# Fitting a nanobody to an anti-sigma factor antagonist

The nanobody covers a surface formed mainly by a strand near the target's N terminus, an adjacent helix and the loop after that helix. The target is an anti-sigma factor antagonist from Streptomycetaceae. All structures and effects on binding here are a prediction model's presumably sensible guesses, not measurements.

Target sequence: MSTLGINVSEAPPRTTIALTGELDLETCPQVTTVTDELRLRGTTLRVDLSGVTFIGSTSLNMLLSLRLRAEAEGGTLELTGLQHQAERVLALTGTRDLFRILPSVPPVAPGVVGACC

Starting nanobody: EVQLQASGGGLVQAGGSLRLSCAASGRDASNHHFAWFRQAPGKEREFVTAIYAGTNAQSYTDSVKGRFTISRDNAKNTVYLEMNSLKPEDTAVYYCATNPAGGRFRFSDPSDYDYWGQGTQVTVSS

Structure prediction before any mutation:
């Protein structure tokens, strides 16, 4: 059974959705249920994929649809935290240029606290 | 119509834990977003956390992230707030609030919630 953690942070005009776990046919509807409840007019919606190691056609279609909706409503969609596999999927499908993608900067500096190993 | 009953507050030492409950009664409470707000003496009511209708999606204010966990038991129509590593600044009356799904709103805005519980006191001693 696929599981997905969804954390929403609101700091207007930005709303960040942090996704953790599996983003697939079974879990993508859970994200859509959340985003349907969000006011996107005047909002920069940031989807943080740092907790998602794989994306496929279902998750890509969901992200493309969300981008179109955000723009239609007068907002924007940003992606952040893309891992290597996700970046390859966007490149191979020719969709990378359709998204506003933020640089991959970790939100925490893992080498500071956990560097003992 | 939804009625909310919050409970589980009390006095606890800093570093301790508490679990708050918000029991909902009324039709179709499972199709509602739920949130916890808190109000310290002399301060405005502030957002703590929310759980979304129909999903496991959650929101947390920065000051409680990693220490507090919201959860929902749909069978009991009850929402819980697990509070760990409590600090004196967490002292407040905690209110649960709810709003039906289907409207576009900001979850951290108390004016967007239709129904409120009476609150339960949490006091964290140093």
């Amino acid at each position: 059974m696929s599981t997905l953690g969804i954390n929403v942070s609101e700091a207007p005009p930005r709303t960040t959705i942090a996704l953790t776990g599996e983003l697939d046919l079974e879990t993508c509807p859970q994200v859509t249920t959340v985003t349907d409840e969000l006011r996107l007019r005047g909002t920069t919606l940031r989807v943080d994929l740092s907790g998602v190691t794989f994306i496929g056609s279902t998750s890509l279609n969901m992200l493309l649809s969300l981008r179109l909706r955000a723009e239609a409503e007068g907002g924007t969609l940003e992606l952040t935290g893309l891992q290597h596999q996700a970046e390859r999927v966007l490149a191979l499908t020719g969709t990378r240029d359709l998204f506003r993608i933020l640089p991959s900067v970790p939100p925490v500096a893992p080498g500071v606290v956990g560097a003992c190993c | 119509e939804v009625q909310l009953q919050a409970s589980g507050g009390g006095l606890v030492q800093a570093g301790g834990s508490l679990r708050l409950s918000c029991a909902a009664s009324g039709r179709d409470a499972s199709n509602h977003h739920f949130a916890w707000f808190r109000q310290a003496p002399g301060k405005e009511r502030e957002f703590v956390t929310a759980i979304y209708a129909g999903t496991n999606a959650q929101s947390y204010t920065d000051s409680v992230k990693g220490r507090f966990t919201i959860s929902r038991d749909n069978a009991k129509n009850t929402v819980y707030l697990e509070m760990n590593s409590l600090k004196p600044e967490d002292t407040a009356v905690y209110y649960c609030a709810t709003n039906p799904a289907g409207g576009r709103f900001r979850f951290s805005d108390p004016s967007d919630y239709d129904y409120w519980g009476q609150g339960t006191q949490v006091t964290v001693s140093s």

Numbering is sequential along each chain, rather than by an antibody scheme. Each mutant is compared with the parent sequence, meaning the best design so far.

## T55K

Q: What happens when lysine replaces Thr55 in the binder's CDR2?

A: T55K is expected to hurt. Threonine rests against target helix residues Thr33 and Val34, whereas the mutant cannot be placed reliably. A long, charged side chain may suit this patch poorly.

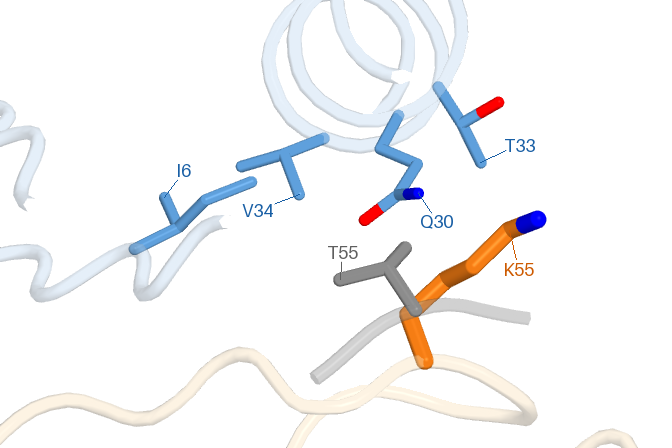
T55K, with the old side chain gray, the new one orange, and target Ile6, Gln30, Thr33 and Val34 blue. Dashes in these pictures mark polar contacts in a single prediction; the description keeps to bonds found in a majority of the models.

## Q58T

Q: How does threonine fare in place of binder Gln58?

A: Q58T is predicted to boost binding and enters the parent sequence. Glutamine's backbone pairs with target Ile6 and Val8; threonine keeps the Val8 pairing. Binder Ser59 gains packing against target Val8, while binder Lys65 and Gly103 gain hydrogen bonds to target Ser9 and Glu37, respectively. Threonine's β-branching may favor the extended backbone that strand pairing needs.

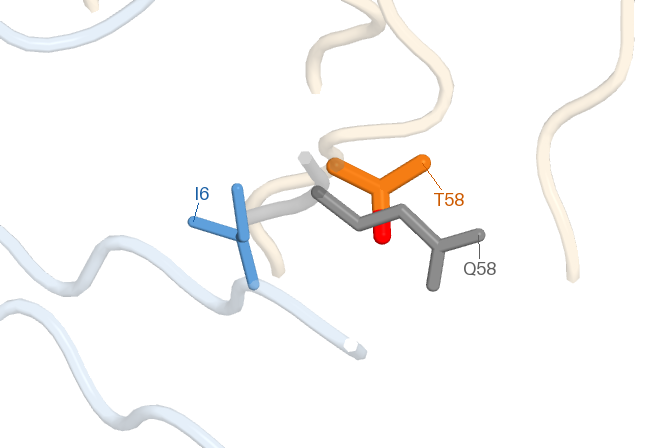
Q58T beside target Ile6.

## T55V

Q: What if binder Thr55 becomes valine?

A: The modelled interface improves, and T55V is kept. With a methyl replacing its hydroxyl, the residue touches target Gln30 as well as Thr33, suggesting a better nonpolar fit. Binder Asn56 gains hydrogen bonds to target Leu4 and Ile6, although some contacts with target Glu37 and Arg39 disappear.

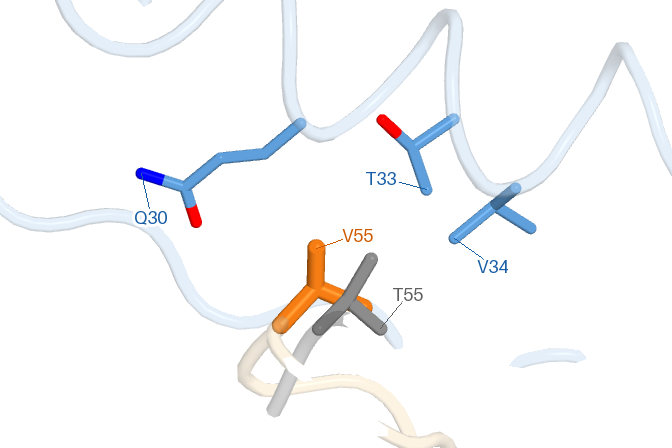
T55V with target Gln30, Thr33 and Val34.

## V55F

Q: What does phenylalanine do in place of binder Val55?

A: V55F is predicted to destabilize the complex greatly. The ring still meets target Gln30 and Thr33, but binder Asn56 loses its hydrogen bond to target Leu4. The extra bulk may displace this part of CDR2.

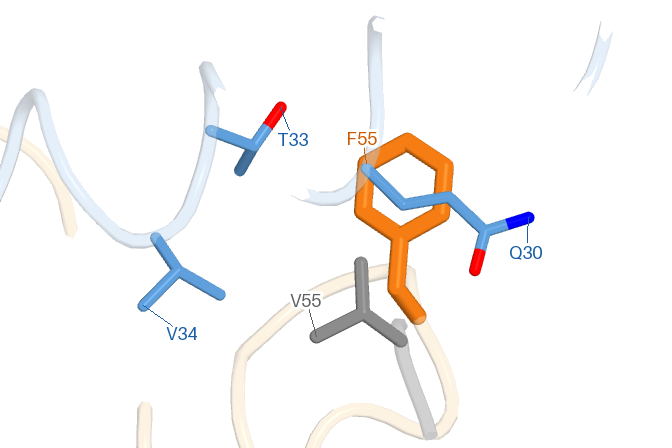
V55F near target Gln30, Thr33 and Val34.

## H33N

Q: How does asparagine compare with His33 in the binder's CDR1?

A: H33N is predicted to diminish binding. Histidine hydrogen-bonds to target Glu37, which asparagine hardly reaches, probably because it is shorter. New contacts elsewhere do not appear to compensate.

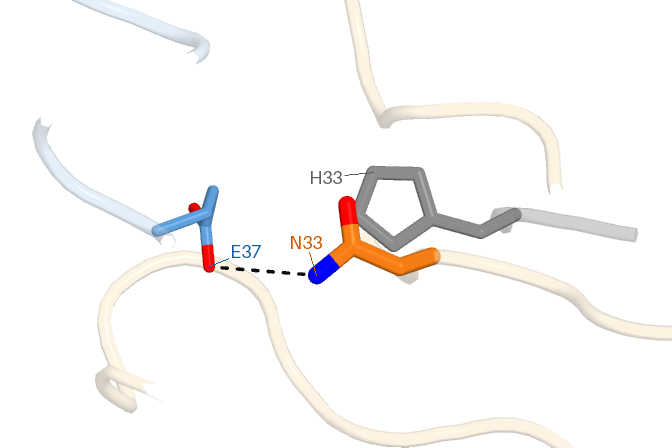
H33N beside target Glu37.

## F105K

Q: What follows when lysine replaces Phe105 in the binder's CDR3?

A: Predicted binding is about the same with F105K, so phenylalanine stays. Both residues pair their backbones with target Glu37. Lysine trades packing on that glutamate for a salt bridge and adds a backbone hydrogen bond to target Arg39, so gains and losses may cancel.

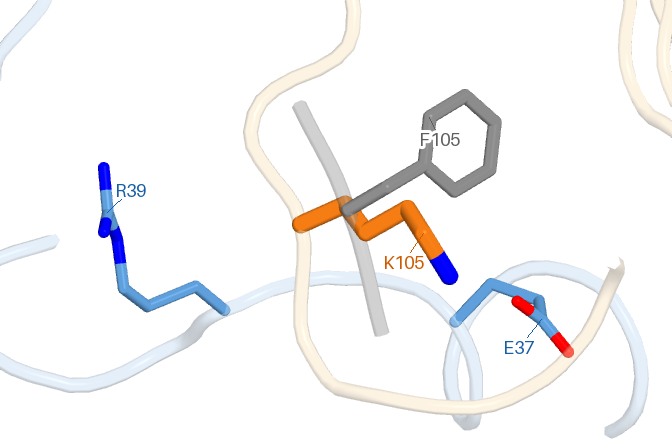
F105K with target Glu37 and Arg39.

## V55P

Q: What is the effect of turning binder Val55 into proline?

A: The modelled interface deteriorates sharply with V55P. Packing against target Gln30 and Thr33 shrinks to a glancing contact with Gln30. Proline's ring restricts the backbone and removes its amide hydrogen, which may distort the loop.

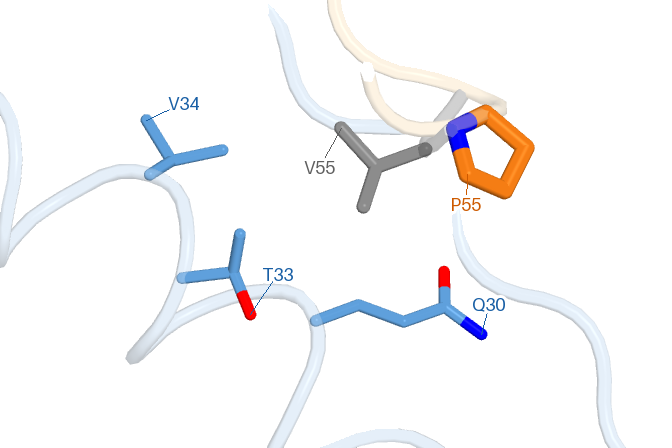
V55P near target Gln30, Thr33 and Val34.

## N56R

Q: How does arginine fare in place of binder Asn56?

A: N56R is expected to hurt badly. Asparagine bonds to the backbone of target Leu4 through its side chain and pairs its own backbone with target Ile6. Arginine only grazes both, and is probably too long for such a close approach.

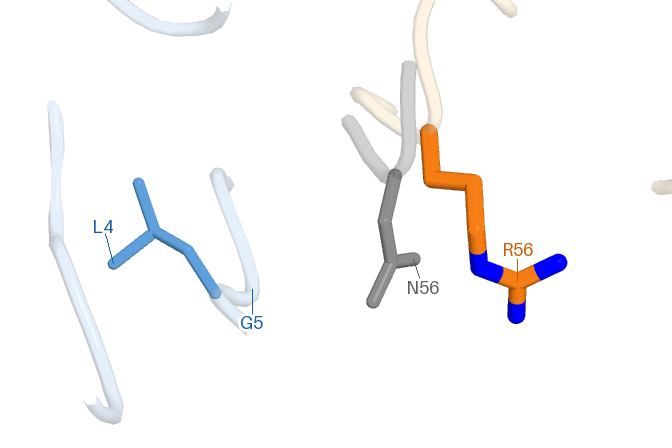
N56R beside target Leu4 and Gly5.

## S108F

Q: What if binder Ser108 becomes phenylalanine?

A: S108F is predicted to diminish binding severely. Serine hydrogen-bonds to target Glu10 through both backbone and hydroxyl. Phenylalanine merely lies against it, and binder Phe107 loses its packing there. A nonpolar ring seems a poor partner for this carboxylate.

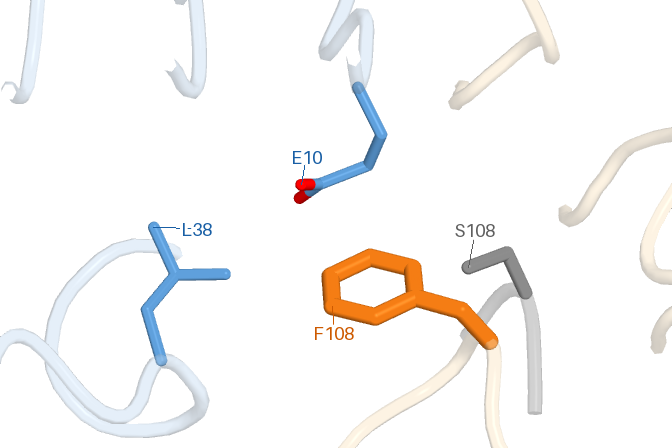
S108F with target Glu10 and Leu38.

## S111A

Q: What does alanine do in place of binder Ser111?

A: S111A leaves the modelled interface essentially unchanged and is not adopted. Neither residue makes lasting contact with the target, which probably explains the indifference.

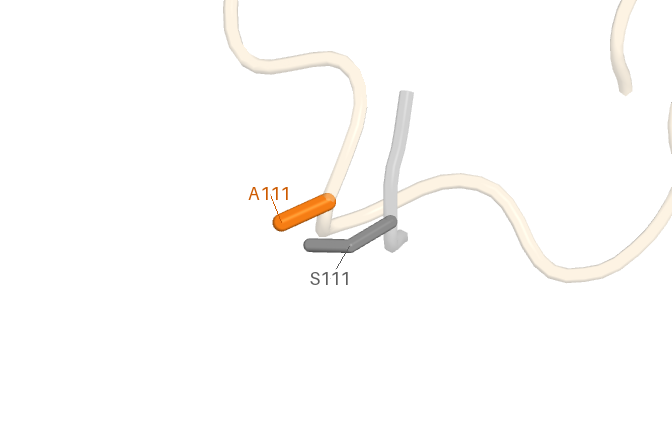
S111A, with no target residue near enough to draw.

## S108G

Q: How does glycine compare with binder Ser108?

A: S108G is predicted to destabilize the complex. The hydrogen bonds to target Glu10 give way to a faint contact. Since glycine adds no bulk, this suggests that serine's hydroxyl itself is useful, though added flexibility may also matter.

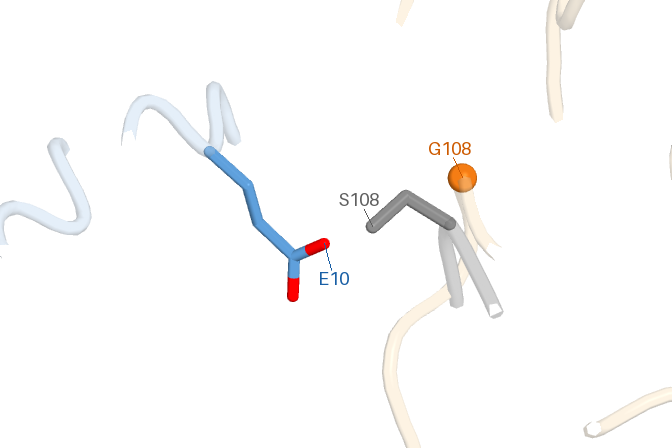
S108G beside target Glu10.

## F107V

Q: What happens when valine replaces binder Phe107?

A: F107V is expected to help greatly and joins the parent sequence. Phenylalanine lies against target Val8 and Glu10. Valine gives up Val8 but keeps the Glu10 packing and adds a backbone hydrogen bond there, while binder Gly103 regains its bond to target Glu37. The smaller side chain may let CDR3 settle closer.

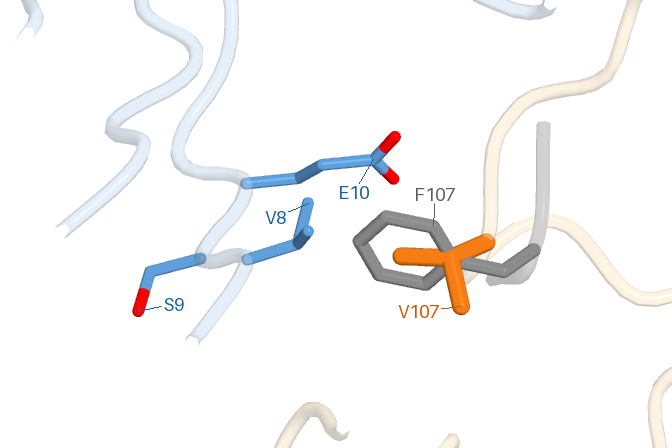
F107V with target Val8, Ser9 and Glu10.

## F105L

Q: How does leucine fare in place of binder Phe105?

A: With F105L, the modelled interface deteriorates markedly. Backbone pairing and packing with target Glu37 fade to a marginal contact. Binder Gly103 also releases Glu37, and binder Val107 releases target Glu10. Since lysine is tolerated in an earlier parent sequence, leucine's branched shape may matter more than the missing ring.

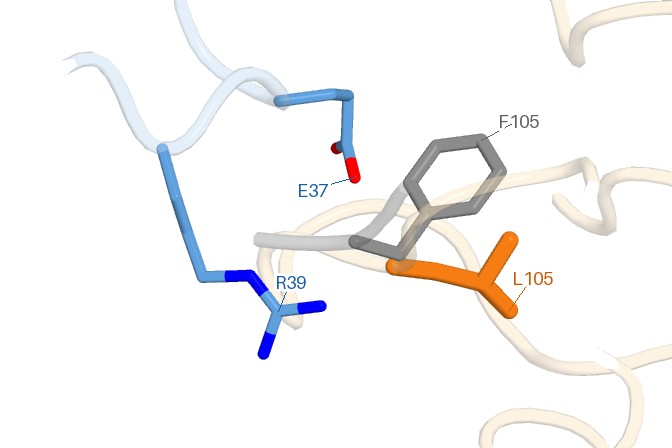
F105L near target Glu37 and Arg39.

## V55T

Q: What if binder Val55 now returns to threonine?

A: V55T is predicted to diminish binding substantially. Packing shifts from target Gln30 and Thr33 to Thr33 and Val34. Binder Asn56 loses its pairing with target Ile6, and binder Gly103 its bond to target Glu37. The two side chains are similar in size, so polarity probably makes the difference.

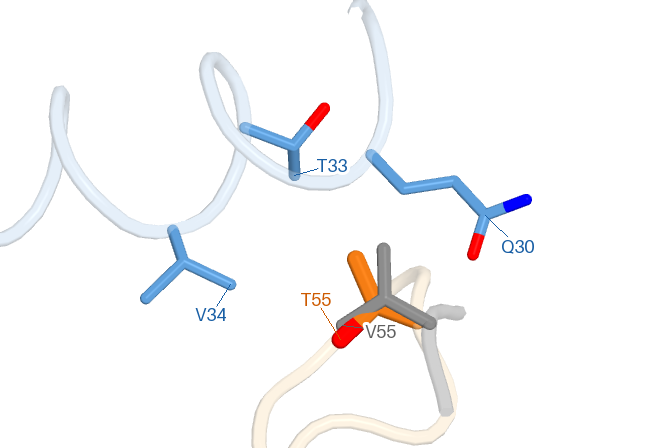
V55T with target Gln30, Thr33 and Val34.

## Y52K

Q: What follows when lysine replaces binder Tyr52?

A: Y52K is expected to hurt severely. Tyrosine spans target Val8 on the strand and Val34 on the helix, while the mutant's placement is uncertain. Those nonpolar residues probably suit a broad ring better than a charged chain.

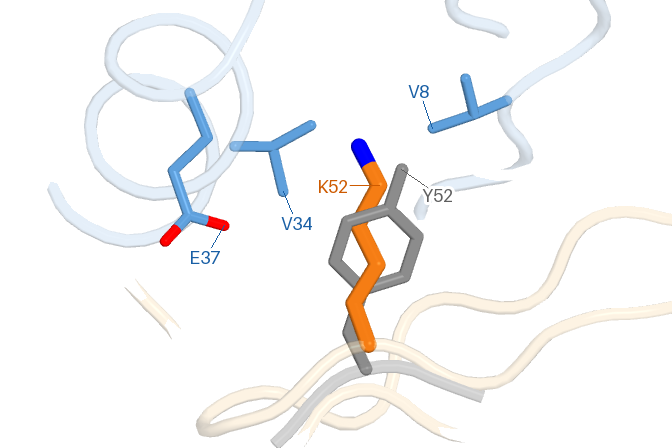
Y52K laid onto the parent's pose, with target Val8, Val34 and Glu37.

## G102A

Q: What is the effect of turning binder Gly102 into alanine?

A: G102A is predicted to destabilize the complex strongly. The residue loses its backbone bond to target Glu37, as does binder Gly103, and binder Arg104 loses contacts with target Glu37 and Arg39. New hydrogen bonds from binder Thr58 and Tyr60 to the target strand suggest a shifted pose. The loop may need a conformation that glycine adopts more easily.

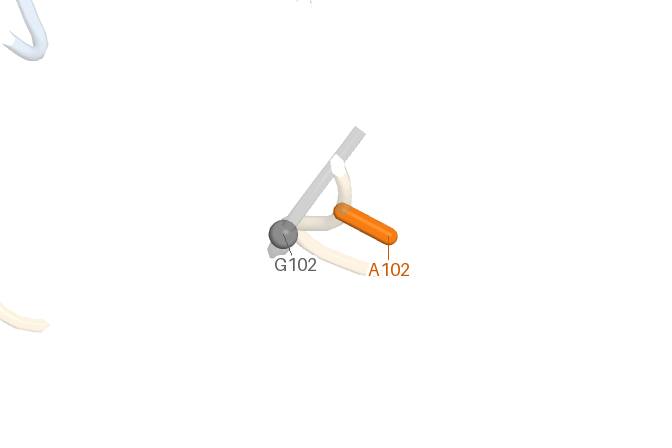
G102A, with the old binder laid onto the new pose and no target residue near enough to draw.

## T58S

Q: How does serine compare with binder Thr58?

A: T58S is expected to hurt considerably. Both residues pair with the backbone of target Ile6 and Val8, so local contacts do not explain the result. Farther away, binder Gly103 loses its bond to target Glu37. Without β-branching, the binder's strand may be less steady.

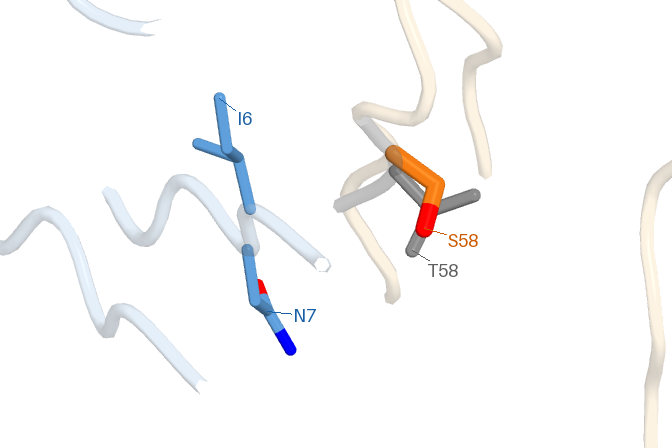
T58S beside target Ile6 and Asn7.

## S111A

Q: What does replacing binder Ser111 with alanine do now that Val107 is present?

A: S111A again makes little difference to predicted binding, and serine stays. The position remains without steady target contact in either form.

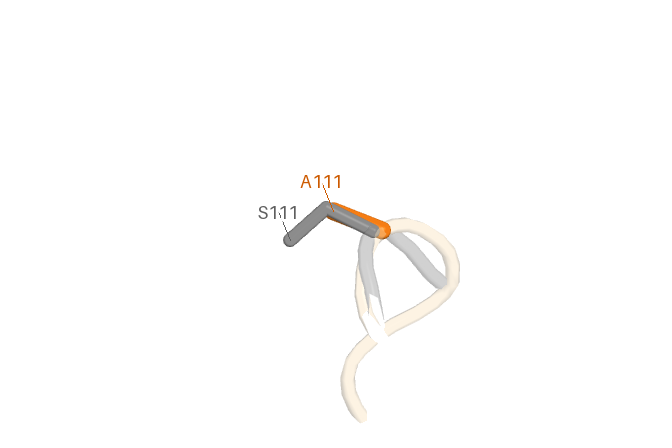
S111A, with no target residue within drawing distance.

## T55V+Q58T+F107V

The best design overall carries T55V+Q58T+F107V. Its interface is confidently modelled, and the replacements together are predicted to boost binding greatly over the start.

Final nanobody: EVQLQASGGGLVQAGGSLRLSCAASGRDASNHHFAWFRQAPGKEREFVTAIYAGVNATSYTDSVKGRFTISRDNAKNTVYLEMNSLKPEDTAVYYCATNPAGGRFRVSDPSDYDYWGQGTQVTVSS

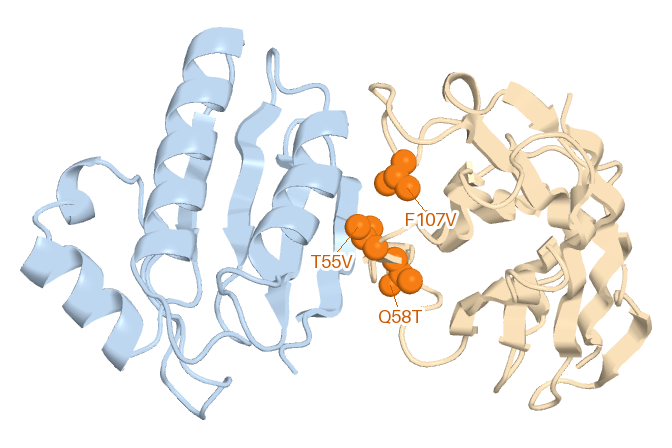
The whole final complex, with the target pale blue, the binder pale orange and the side chains of T55V+Q58T+F107V as orange spheres.

## What this target wants from a binder

The predictions favor a CDR2 that pairs with the target strand while packing against the helix. In the binder, that means aromatic Tyr52, compact nonpolar Val55, short polar Asn56 and β-branched Thr58.

They also favor hydrogen bonds around two target glutamates. Target Glu37 engages binder His33 and the backbone of Gly102, Gly103 and Phe105, with lysine a plausible alternative at 105. Target Glu10 suits the binder's compact Val107 and the hydroxyl of Ser108. Binder position 111 accepts serine or alanine.

In the binder, the predictions disfavor lysine at 52; polar, bulky or proline residues at 55; arginine at 56; serine at 58; asparagine at 33; even a methyl at 102; leucine at 105; and losing the hydroxyl at 108.